Changing an antibody Fv against a Subtercola A/B barrel protein

The target is the stress-response A/B barrel domain-containing protein from Subtercola.

Target sequence: MIRHVVTFTLADPSPEKRAEQALFVASQLRSLVGVVHEIIALDVVTDVNATPGNAHVALISDYEDQAALDRYQVHPDHVRVSSSIKPFFAARAAIDFEV

Starting Fv, numbered sequentially along each chain: VH: EVQLQQSGPELVQPGASVKISCKTSGYSVIDPEIHWVKQSHGKSLEWIGGIDTEDGDTSYKQSFKDKATLTVDKSSSTAYMELNSLTSEDSAVYYCATLMFIYWGQGTLVTVSA VL: DILLTQSPAILSVSPGERVSFSCRASQSVKVRLHWFQQRINGSPRLLIEYAQFRISGIPSRFSGSGSGTDFTLTINSVESEDIADYYCQQSYSEPYTFGSGTKLEIK

The predicted pose of the binder on its target:
């Protein structure tokens, strides 16, 4: 099983605006559950400490294998959601590992 | 903080129309849809419809298609709902909501006089 | 239209008790089922989206579960501030619909 972890750093300098954007980003990612069948598990979390250098949102998700993760990434609903949230990011980082 | 500020309470006669406003403040245009919800006294919530603030596309519950008209003014960040041909059955609190129903207006009481 | 049936209509419990709210859909809404709290004279407040995800700022005693047609909202240990009406809502298919609500009372 592959765990896909993605962190997002939001570009807006306003903490209040970032909080609103984090709610939107989280809701968009959560909407993929039950639509993209390759997703075994999905959670979205937000940073609580606001430490400089921390990302603001993280996606934590599980897939049966690399092939399932690849199908997720090209799935039309994932492409739609990715496009809707992408304008808010200053940075994105990902790590995939076996669990 | 995002606020949806709705216009004040309305006391109207049967057969009249009313136009309720919902102004967003501090809102970024990240979710283009505003929804309207009716709640009659002591009753559940009823979705009226939604409007996309970018292109003005609307969707309505069938029972409200001839009752409600949803519009937006993008320059003032204000959504409107007009209710026509009012009857006592239209007496309710009306809410606007946005960002996937996370932010709600304070509600607008409409009372149709007997 | 998708009918959401909430049961029971009234829950009456003591502080600290675990309570569960039921919502049944007339057809599958997959996971597009959301839970709202409404206190007296208040606007609805989103608690749980997409069946299981707690909105930021909602106390951890609230949780949601279910998929398809059967959904549950749970409060692990009820507090007096939880006195409210609770509604489920589906966003799977327009028109979006709400359940009839469950009133929570604290003894």
């Amino acid at each position: 099983m592959i765990r896909h972890v993605v962190t997002f750093t939001l570009a807006d300098p306003s903490p209040e605006k970032r909080a609103e954007q984090a709610l939107f980003v989280a809701s968009q990612l959560r909407s993929l559950v039950g639509v993209v069948h390759e997703i075994i598990a999905l959670d979205v979390v937000t940073d609580v400490n606001a430490t400089p250098g921390n990302a603001h949102v993280a996606l934590i998700s599980d897939y049966e294998d690399q092939a399932a993760l690849d199908r997720y990434q090209v799935h039309p609903d994932h492409v739609r959601v990715s496009s809707s949230i992408k304008p808010f990011f200053a940075a994105r980082a990902a790590i995939d590992f076996e669990v | 903080e995002v606020q949806l500020q709705q216009s004040g309470p309305e006391l109207v006669q049967p057969g009249a129309s009313v136009k309720i406003s919902c102004k967003t403040s501090g809102y970024s245009v990240i979710d283009p849809e505003i929804h309207w919800v009716k709640q009659s006294h002591g009753k559940s919530l009823e979705w009226i419809g939604g409007i996309d603030t970018e292109d003005g596309d609307t969707s309505y519950k069938q029972s409200f298609k001839d009752k409600a008209t949803l519009t937006v003014d993008k320059s003032s960040s204000t959504a409107y709902m007009e209710l026509n041909s009012l009857t006592s059955e239209d007496s309710a609190v009306y809410y606007c909501a946005t960002l996937m129903f996370i932010y709600w207006g304070q509600g607008t009481l409409v009372t149709v006089s007997a | 239209d998708i009918l959401l049936t909430q049961s029971p209509a009234i829950l009456s419990v003591s502080p600290g008790e675990r309570v569960s709210f039921s919502c049944r859909a007339s057809q599958s809404v997959k996971v597009r089922l959301h839970w709202f709290q409404q206190r007296i004279n208040g606007s609805p407040r989103l608690l749980i989206e997409y069946a299981q995800f707690r909105i930021s700022g909602i106390p951890s005693r609230f949780s949601g579960s279910g998929s398809g047609t059967d959904f549950t909202l749970t409060i692990n240990s009820v507090e007096s501030e939880d006195i409210a009406d609770y509604y489920c809502q589906q966003s799977y298919s327009e028109p979006y619909t709400f359940g009839s609500g469950t009133k929570l009372e604290i003894k």

Every structure and binding outcome here is computed rather than measured.

The first candidate is heavy-chain M100->K + light-chain R32->H + light-chain F53->Y. The predicted verdict is an improved binder. Heavy-chain M100 lies against target F24 and S27, whereas lysine keeps S27 and hydrogen-bonds to Q28. Light-chain R32 sits near the like-charged target R80, while histidine rests against target V35. Light-chain Y53 stays against target R30 and trades nonpolar contact with V33 and L42 for a hydrogen bond to the L42 backbone. The new bonds and reduced repulsion may each contribute, and all three changes carry forward.

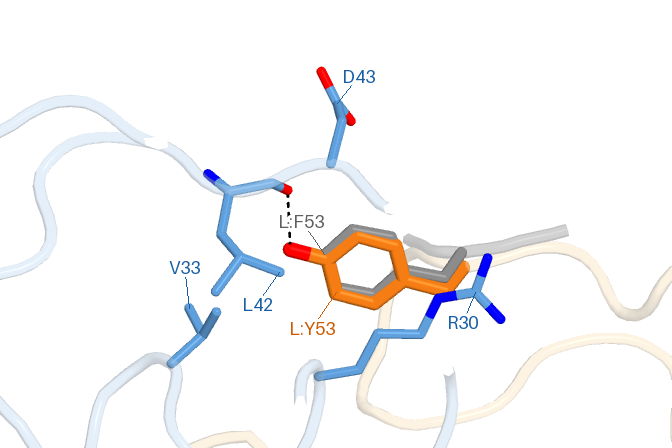
Light-chain F53->Y, with the old side chain in gray, the new one in orange, and target R30, V33, L42 and D43 in blue. Each close-up shows one of several predicted models, with close polar atoms joined by dashes; only those that persist from model to model count as bonds in the text.

The binder with heavy-chain Y27->T + light-chain H32->E is a far weaker predicted hit than the best design so far. Heavy-chain Y27 only grazes target K17, and light-chain H32 meets target V35. The candidate has no reliable pose, and these modest contacts do not explain so large a loss.

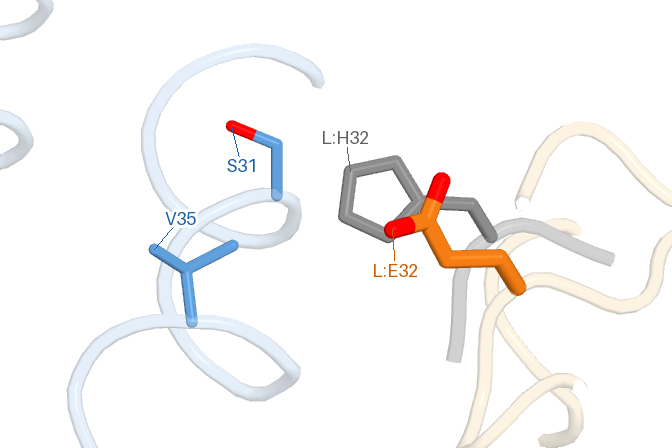
Light-chain H32->E beside target S31 and V35.

For heavy-chain L99->D + heavy-chain I102->L + light-chain Y53->F, the predicted strength of binding shrinks sharply. No dependable complex emerges. Heavy-chain L99 and I102 cover the nonpolar patch at target L23 and F24, where burying a charged aspartate is probably costly. Light-chain F53 also lacks the hydroxyl needed to bond to the target backbone.

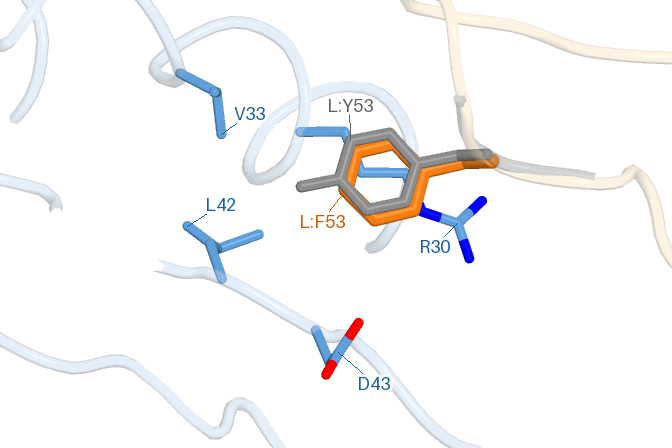
Light-chain Y53->F, laid onto the earlier pose, with target R30, V33, L42 and D43.

With heavy-chain K100->F + light-chain H32->K + light-chain Y53->F in place, the binder is expected to bind much worse. Its placement is uncertain. The phenylalanines cannot supply the hydrogen bonds to target Q28 and L42, and light-chain K32 may bring back the repulsion with target R80.

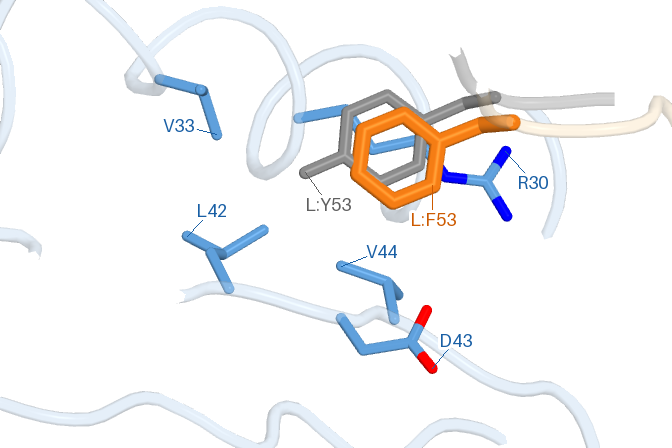
Light-chain Y53->F among target R30, V33, L42, D43 and V44.

The outcome of heavy-chain K100->Y + light-chain I55->V is a large predicted loss of binding. The candidate cannot be placed reliably. Light-chain I55 only brushes target L23, so suspicion falls more on heavy-chain position 100, where a rigid ring may fit poorly in the space lysine uses beside target S27 and Q28.

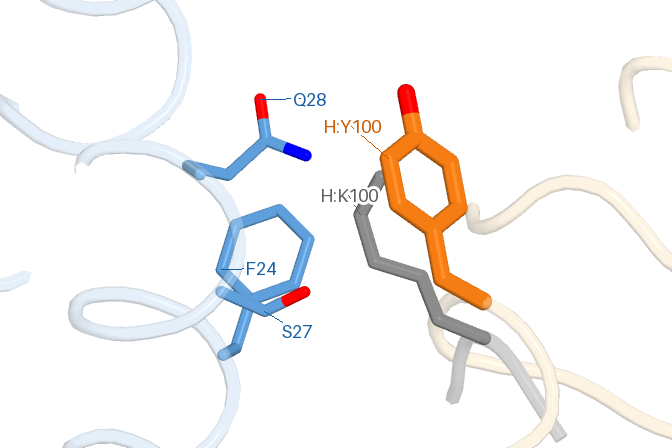
Heavy-chain K100->Y beside target F24, S27 and Q28.

Next comes heavy-chain K100->N + light-chain V31->N + light-chain Y53->F, and the predicted verdict is an impaired binder. The shorter heavy-chain N100 loses target Q28 and hardly reaches S27. Light-chain N31 meets target V33 as valine does, while light-chain F53 regains its nonpolar contacts but gives up the backbone bond. Elsewhere, heavy-chain G26 and D31 lose target K17 and F24, respectively. The missing hydrogen bonds plausibly account for the decline.

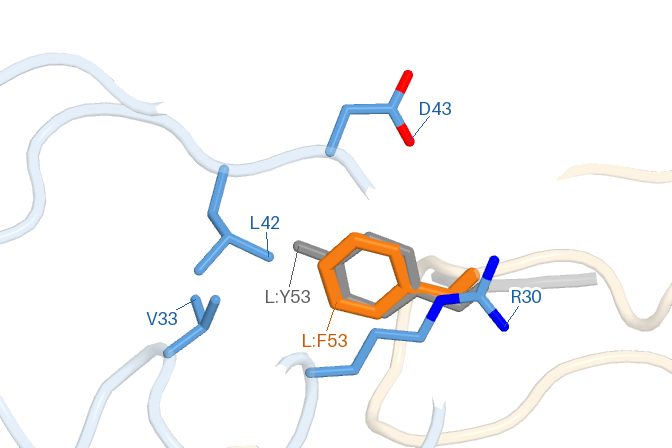
Light-chain Y53->F with target R30, V33, L42 and D43.

The binder with light-chain K30->L + light-chain Y53->L is a much weaker computed hit than the best design so far. It has no trustworthy pose. Light-chain K30 only skims target G34 and V35, so the greater cost may be at light-chain position 53, where leucine offers neither a ring for target R30 nor a hydroxyl for the L42 backbone.

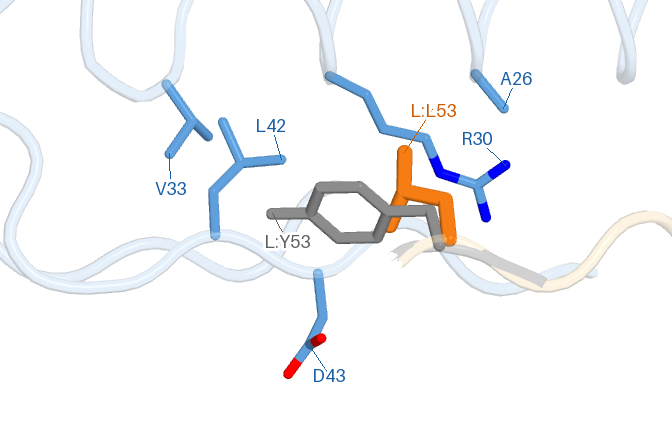
Light-chain Y53->L, laid onto the earlier pose, with target A26, R30, V33, L42 and D43.

For heavy-chain I30->T + heavy-chain L99->G, modelled binding strength falls steeply. The complex is left unresolved. Heavy-chain I30 nestles among target E20, Q21, F24 and F88, and heavy-chain L99 covers L23 and F24. A small polar residue and one with no side chain probably leave this surface poorly covered.

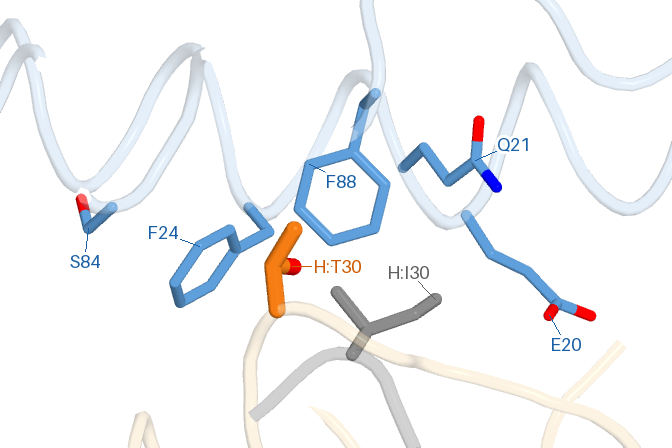
Heavy-chain I30->T, laid onto the earlier pose, with target E20, Q21, F24, S84 and F88.

With heavy-chain I30->P + light-chain E49->Q in place, the binder is predicted to bind far worse. No convincing pose results. Light-chain E49, a framework residue, hydrogen-bonds to target S27 and forms a salt bridge with target R30. Neutral glutamine cannot keep that charge pair, and proline may cover less of the heavy-chain I30 site.

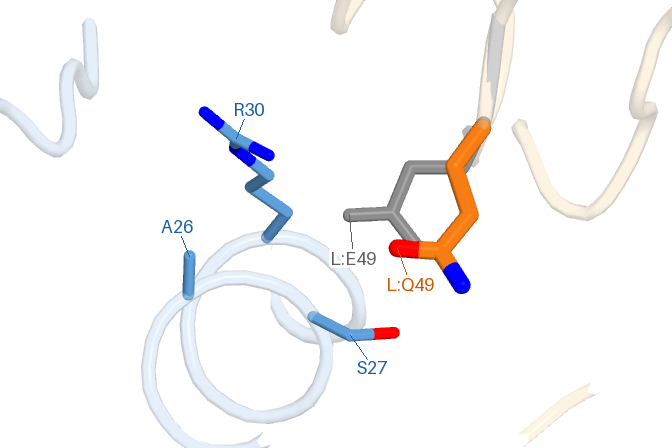
Light-chain E49->Q, laid onto the earlier pose, with target A26, S27 and R30.

The outcome of heavy-chain I30->P + light-chain H32->R is a predicted loss of binding. Of isoleucine's target partners, proline keeps only F88. Light-chain R32 bonds to the target S31 backbone, and heavy-chain S28 gains target K17 and E20, but heavy-chain G26, D31 and K100 lose target K17, F24 and S27, respectively. Because a pose survives with proline here, the preceding candidate's larger loss may owe something to its missing salt bridge.

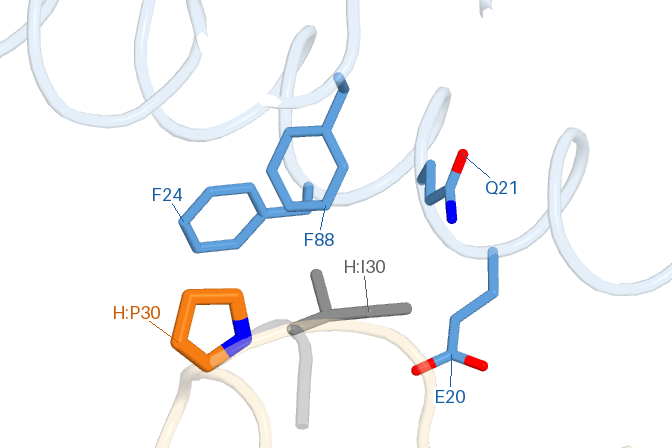
Heavy-chain I30->P among target E20, Q21, F24 and F88.

For heavy-chain S28->T + heavy-chain Y103->H, the computed verdict is an improved binder. Heavy-chain T28 just grazes target K17, as serine does. Heavy-chain Y103 hardly meets target E20 and L23, whereas histidine sits against E20 and hydrogen-bonds to it. A donor for that carboxylate is the likelier source of the gain, which comes despite a lost bond between the heavy-chain G26 backbone and target K17. Both changes carry forward.

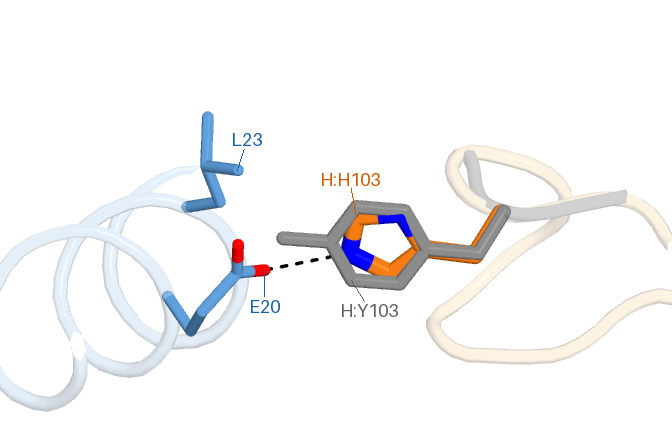
Heavy-chain Y103->H beside target E20 and L23.

The binder with heavy-chain K100->D + heavy-chain H103->T + light-chain Y53->D is a far weaker predicted hit than the best design so far. Its position on the target is unclear. The replaced residues hydrogen-bond to target Q28, E20 and the L42 backbone, respectively, and the shorter side chains probably cannot span those distances.

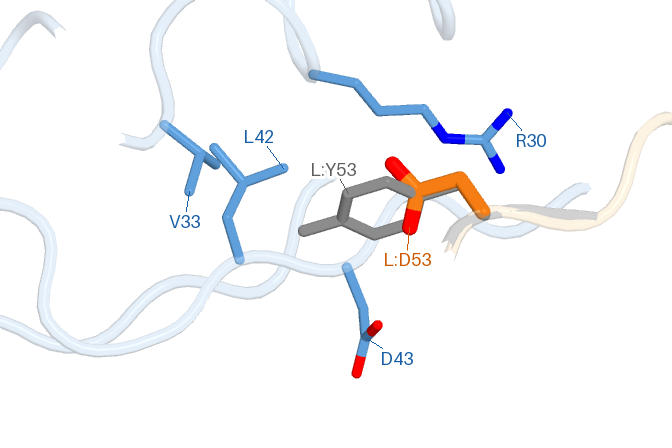
Light-chain Y53->D, laid onto the earlier pose, with target R30, V33, L42 and D43.

For light-chain Y50->F + light-chain S56->T, predicted binding strength grows greatly. Light-chain F50 keeps tyrosine's contacts with target R30 and S31 and adds S27, while light-chain T56, like serine, only brushes target L23. Nearby, light-chain K30 gains target G34, and light-chain H32 settles against target S31 and bonds to the V33 backbone. Heavy-chain V2, heavy-chain L99 and light-chain E49 lose close packing with target E20, L23 and R30, respectively. Removing the hydroxyl may let the ring seat more snugly on the helix, although that change is not tested alone. Both changes carry forward.

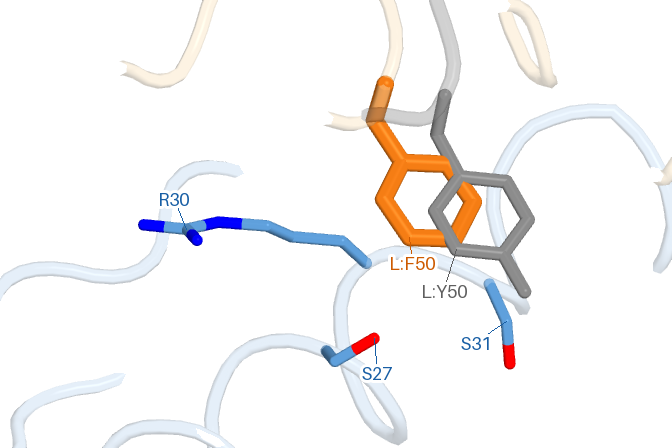
Light-chain Y50->F beside target S27, R30 and S31.

With heavy-chain D31->L + light-chain I55->T in place, the binder is expected to bind much worse. No reliable arrangement is found. Heavy-chain D31 lies against target F24, a seemingly good neighbor for leucine, and light-chain I55 has no consistent target partner. The contacts leave this result unexplained.

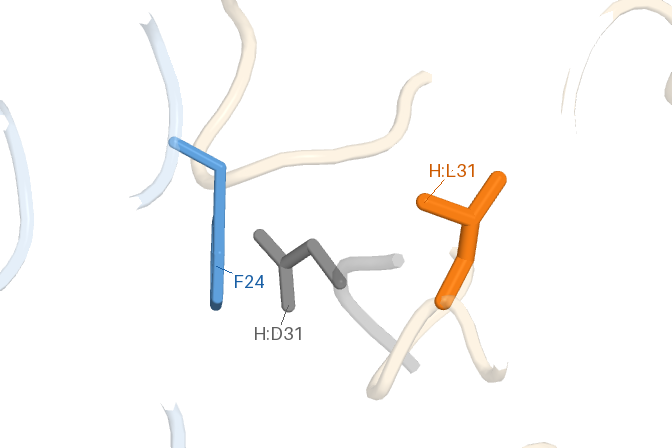
Heavy-chain D31->L beside target F24.

The outcome of heavy-chain K100->R + light-chain F50->R + light-chain Y53->L is a large loss of modelled binding. The pose is uncertain, but light-chain R50 would replace a ring beside target R30 with a like charge. Leucine also removes the light-chain Y53 hydrogen bond, which now goes to target D43, and the bulkier heavy-chain R100 may not reproduce lysine's fit against target F24, S27 and Q28.

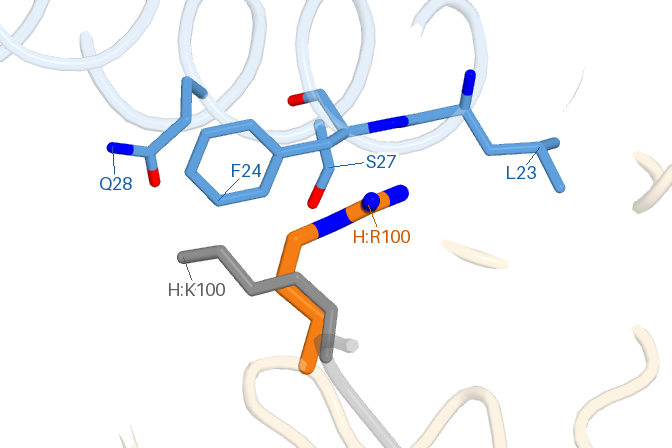
Heavy-chain K100->R, laid onto the earlier pose, with target L23, F24, S27 and Q28.

For heavy-chain L99->E + light-chain F50->Y + light-chain Y53->F, the predicted verdict is a severely impaired binder. It lacks a credible pose. Heavy-chain L99 now lies against target E20 and F24, so glutamate would face a like charge and a nonpolar ring. The light-chain reversions may cost contacts with target S27 and D43, but the starting design holds a pose with both, making glutamate the stronger suspect.

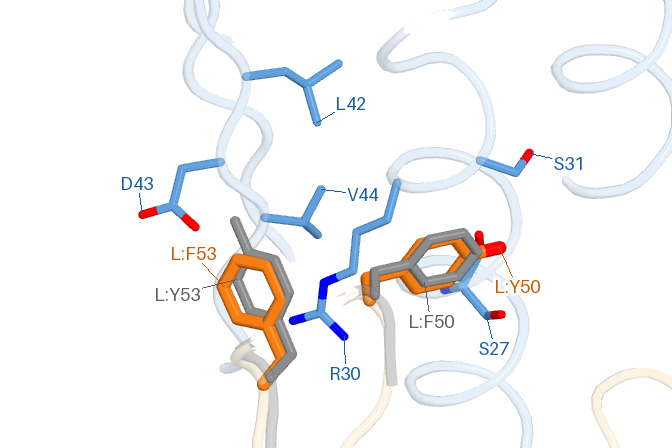
Light-chain F50->Y + light-chain Y53->F, laid onto the earlier pose, with target S27, R30, S31, L42, D43 and V44.

The binder with heavy-chain L99->E + heavy-chain H103->P + light-chain Y53->L is a much weaker computed hit than the best design so far. Again no clear complex forms. Glutamate probably suits the target E20 and F24 surface poorly, while proline and leucine cannot replace the side-chain hydrogen bonds to target E20 and D43.

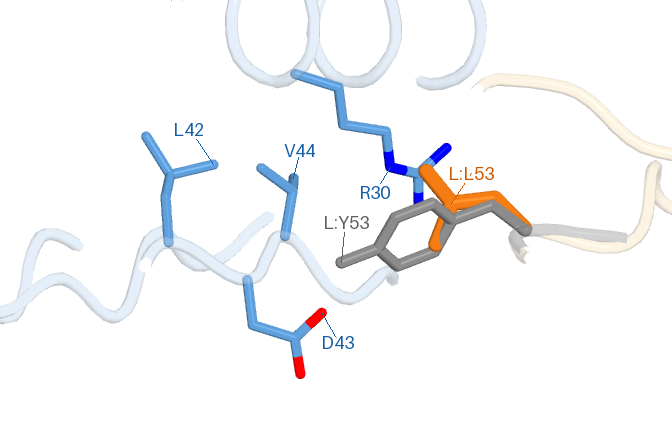
Light-chain Y53->L, laid onto the earlier pose, with target R30, L42, D43 and V44.

The best design overall combines heavy-chain S28->T + M100->K + Y103->H with light-chain R32->H + Y50->F + F53->Y + S56->T. It is predicted to bind far better than the start, and its interface is modelled with confidence.

Final sequence: VH: EVQLQQSGPELVQPGASVKISCKTSGYTVIDPEIHWVKQSHGKSLEWIGGIDTEDGDTSYKQSFKDKATLTVDKSSSTAYMELNSLTSEDSAVYYCATLKFIHWGQGTLVTVSA VL: DILLTQSPAILSVSPGERVSFSCRASQSVKVHLHWFQQRINGSPRLLIEFAQYRITGIPSRFSGSGSGTDFTLTINSVESEDIADYYCQQSYSEPYTFGSGTKLEIK

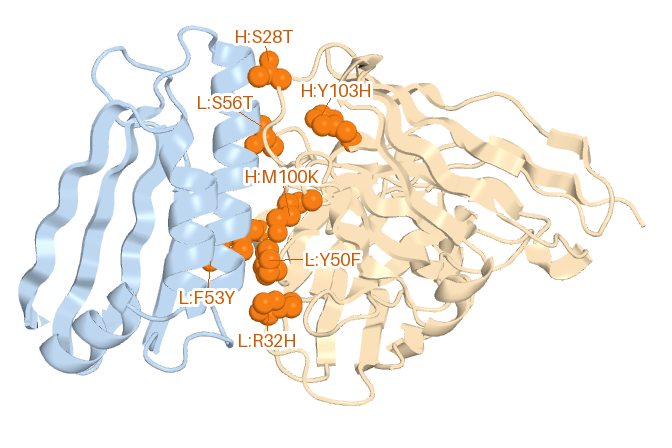
The whole final complex, with the target in pale blue, the binder in pale orange, and side chains that differ from the start as orange spheres.

The predictions favor nonpolar side chains at heavy-chain I30, L99 and I102, which together cover target L23, F24 and F88, with heavy-chain D31 also meeting F24. Around that patch they favor hydrogen-bonding groups with suitable reach: heavy-chain K100 for target Q28, H103 for target E20, and T28 for target K17. On the light chain, they favor an acid at position 49 to pair with target R30, flanked by phenylalanine at 50 and a tyrosine at 53 that bonds to target D43. Light-chain H32 adds bonds to the target backbone at S31 and V33.

Since every candidate combines changes, the cautions are inferences. The predictions argue against acids or glycine at heavy-chain 99, threonine or proline at heavy-chain 30, and aromatic, short polar or arginine side chains at heavy-chain 100. They also disfavor neutralizing light-chain E49, placing a positive charge beside target R30, and giving up the ring or hydroxyl of light-chain Y53.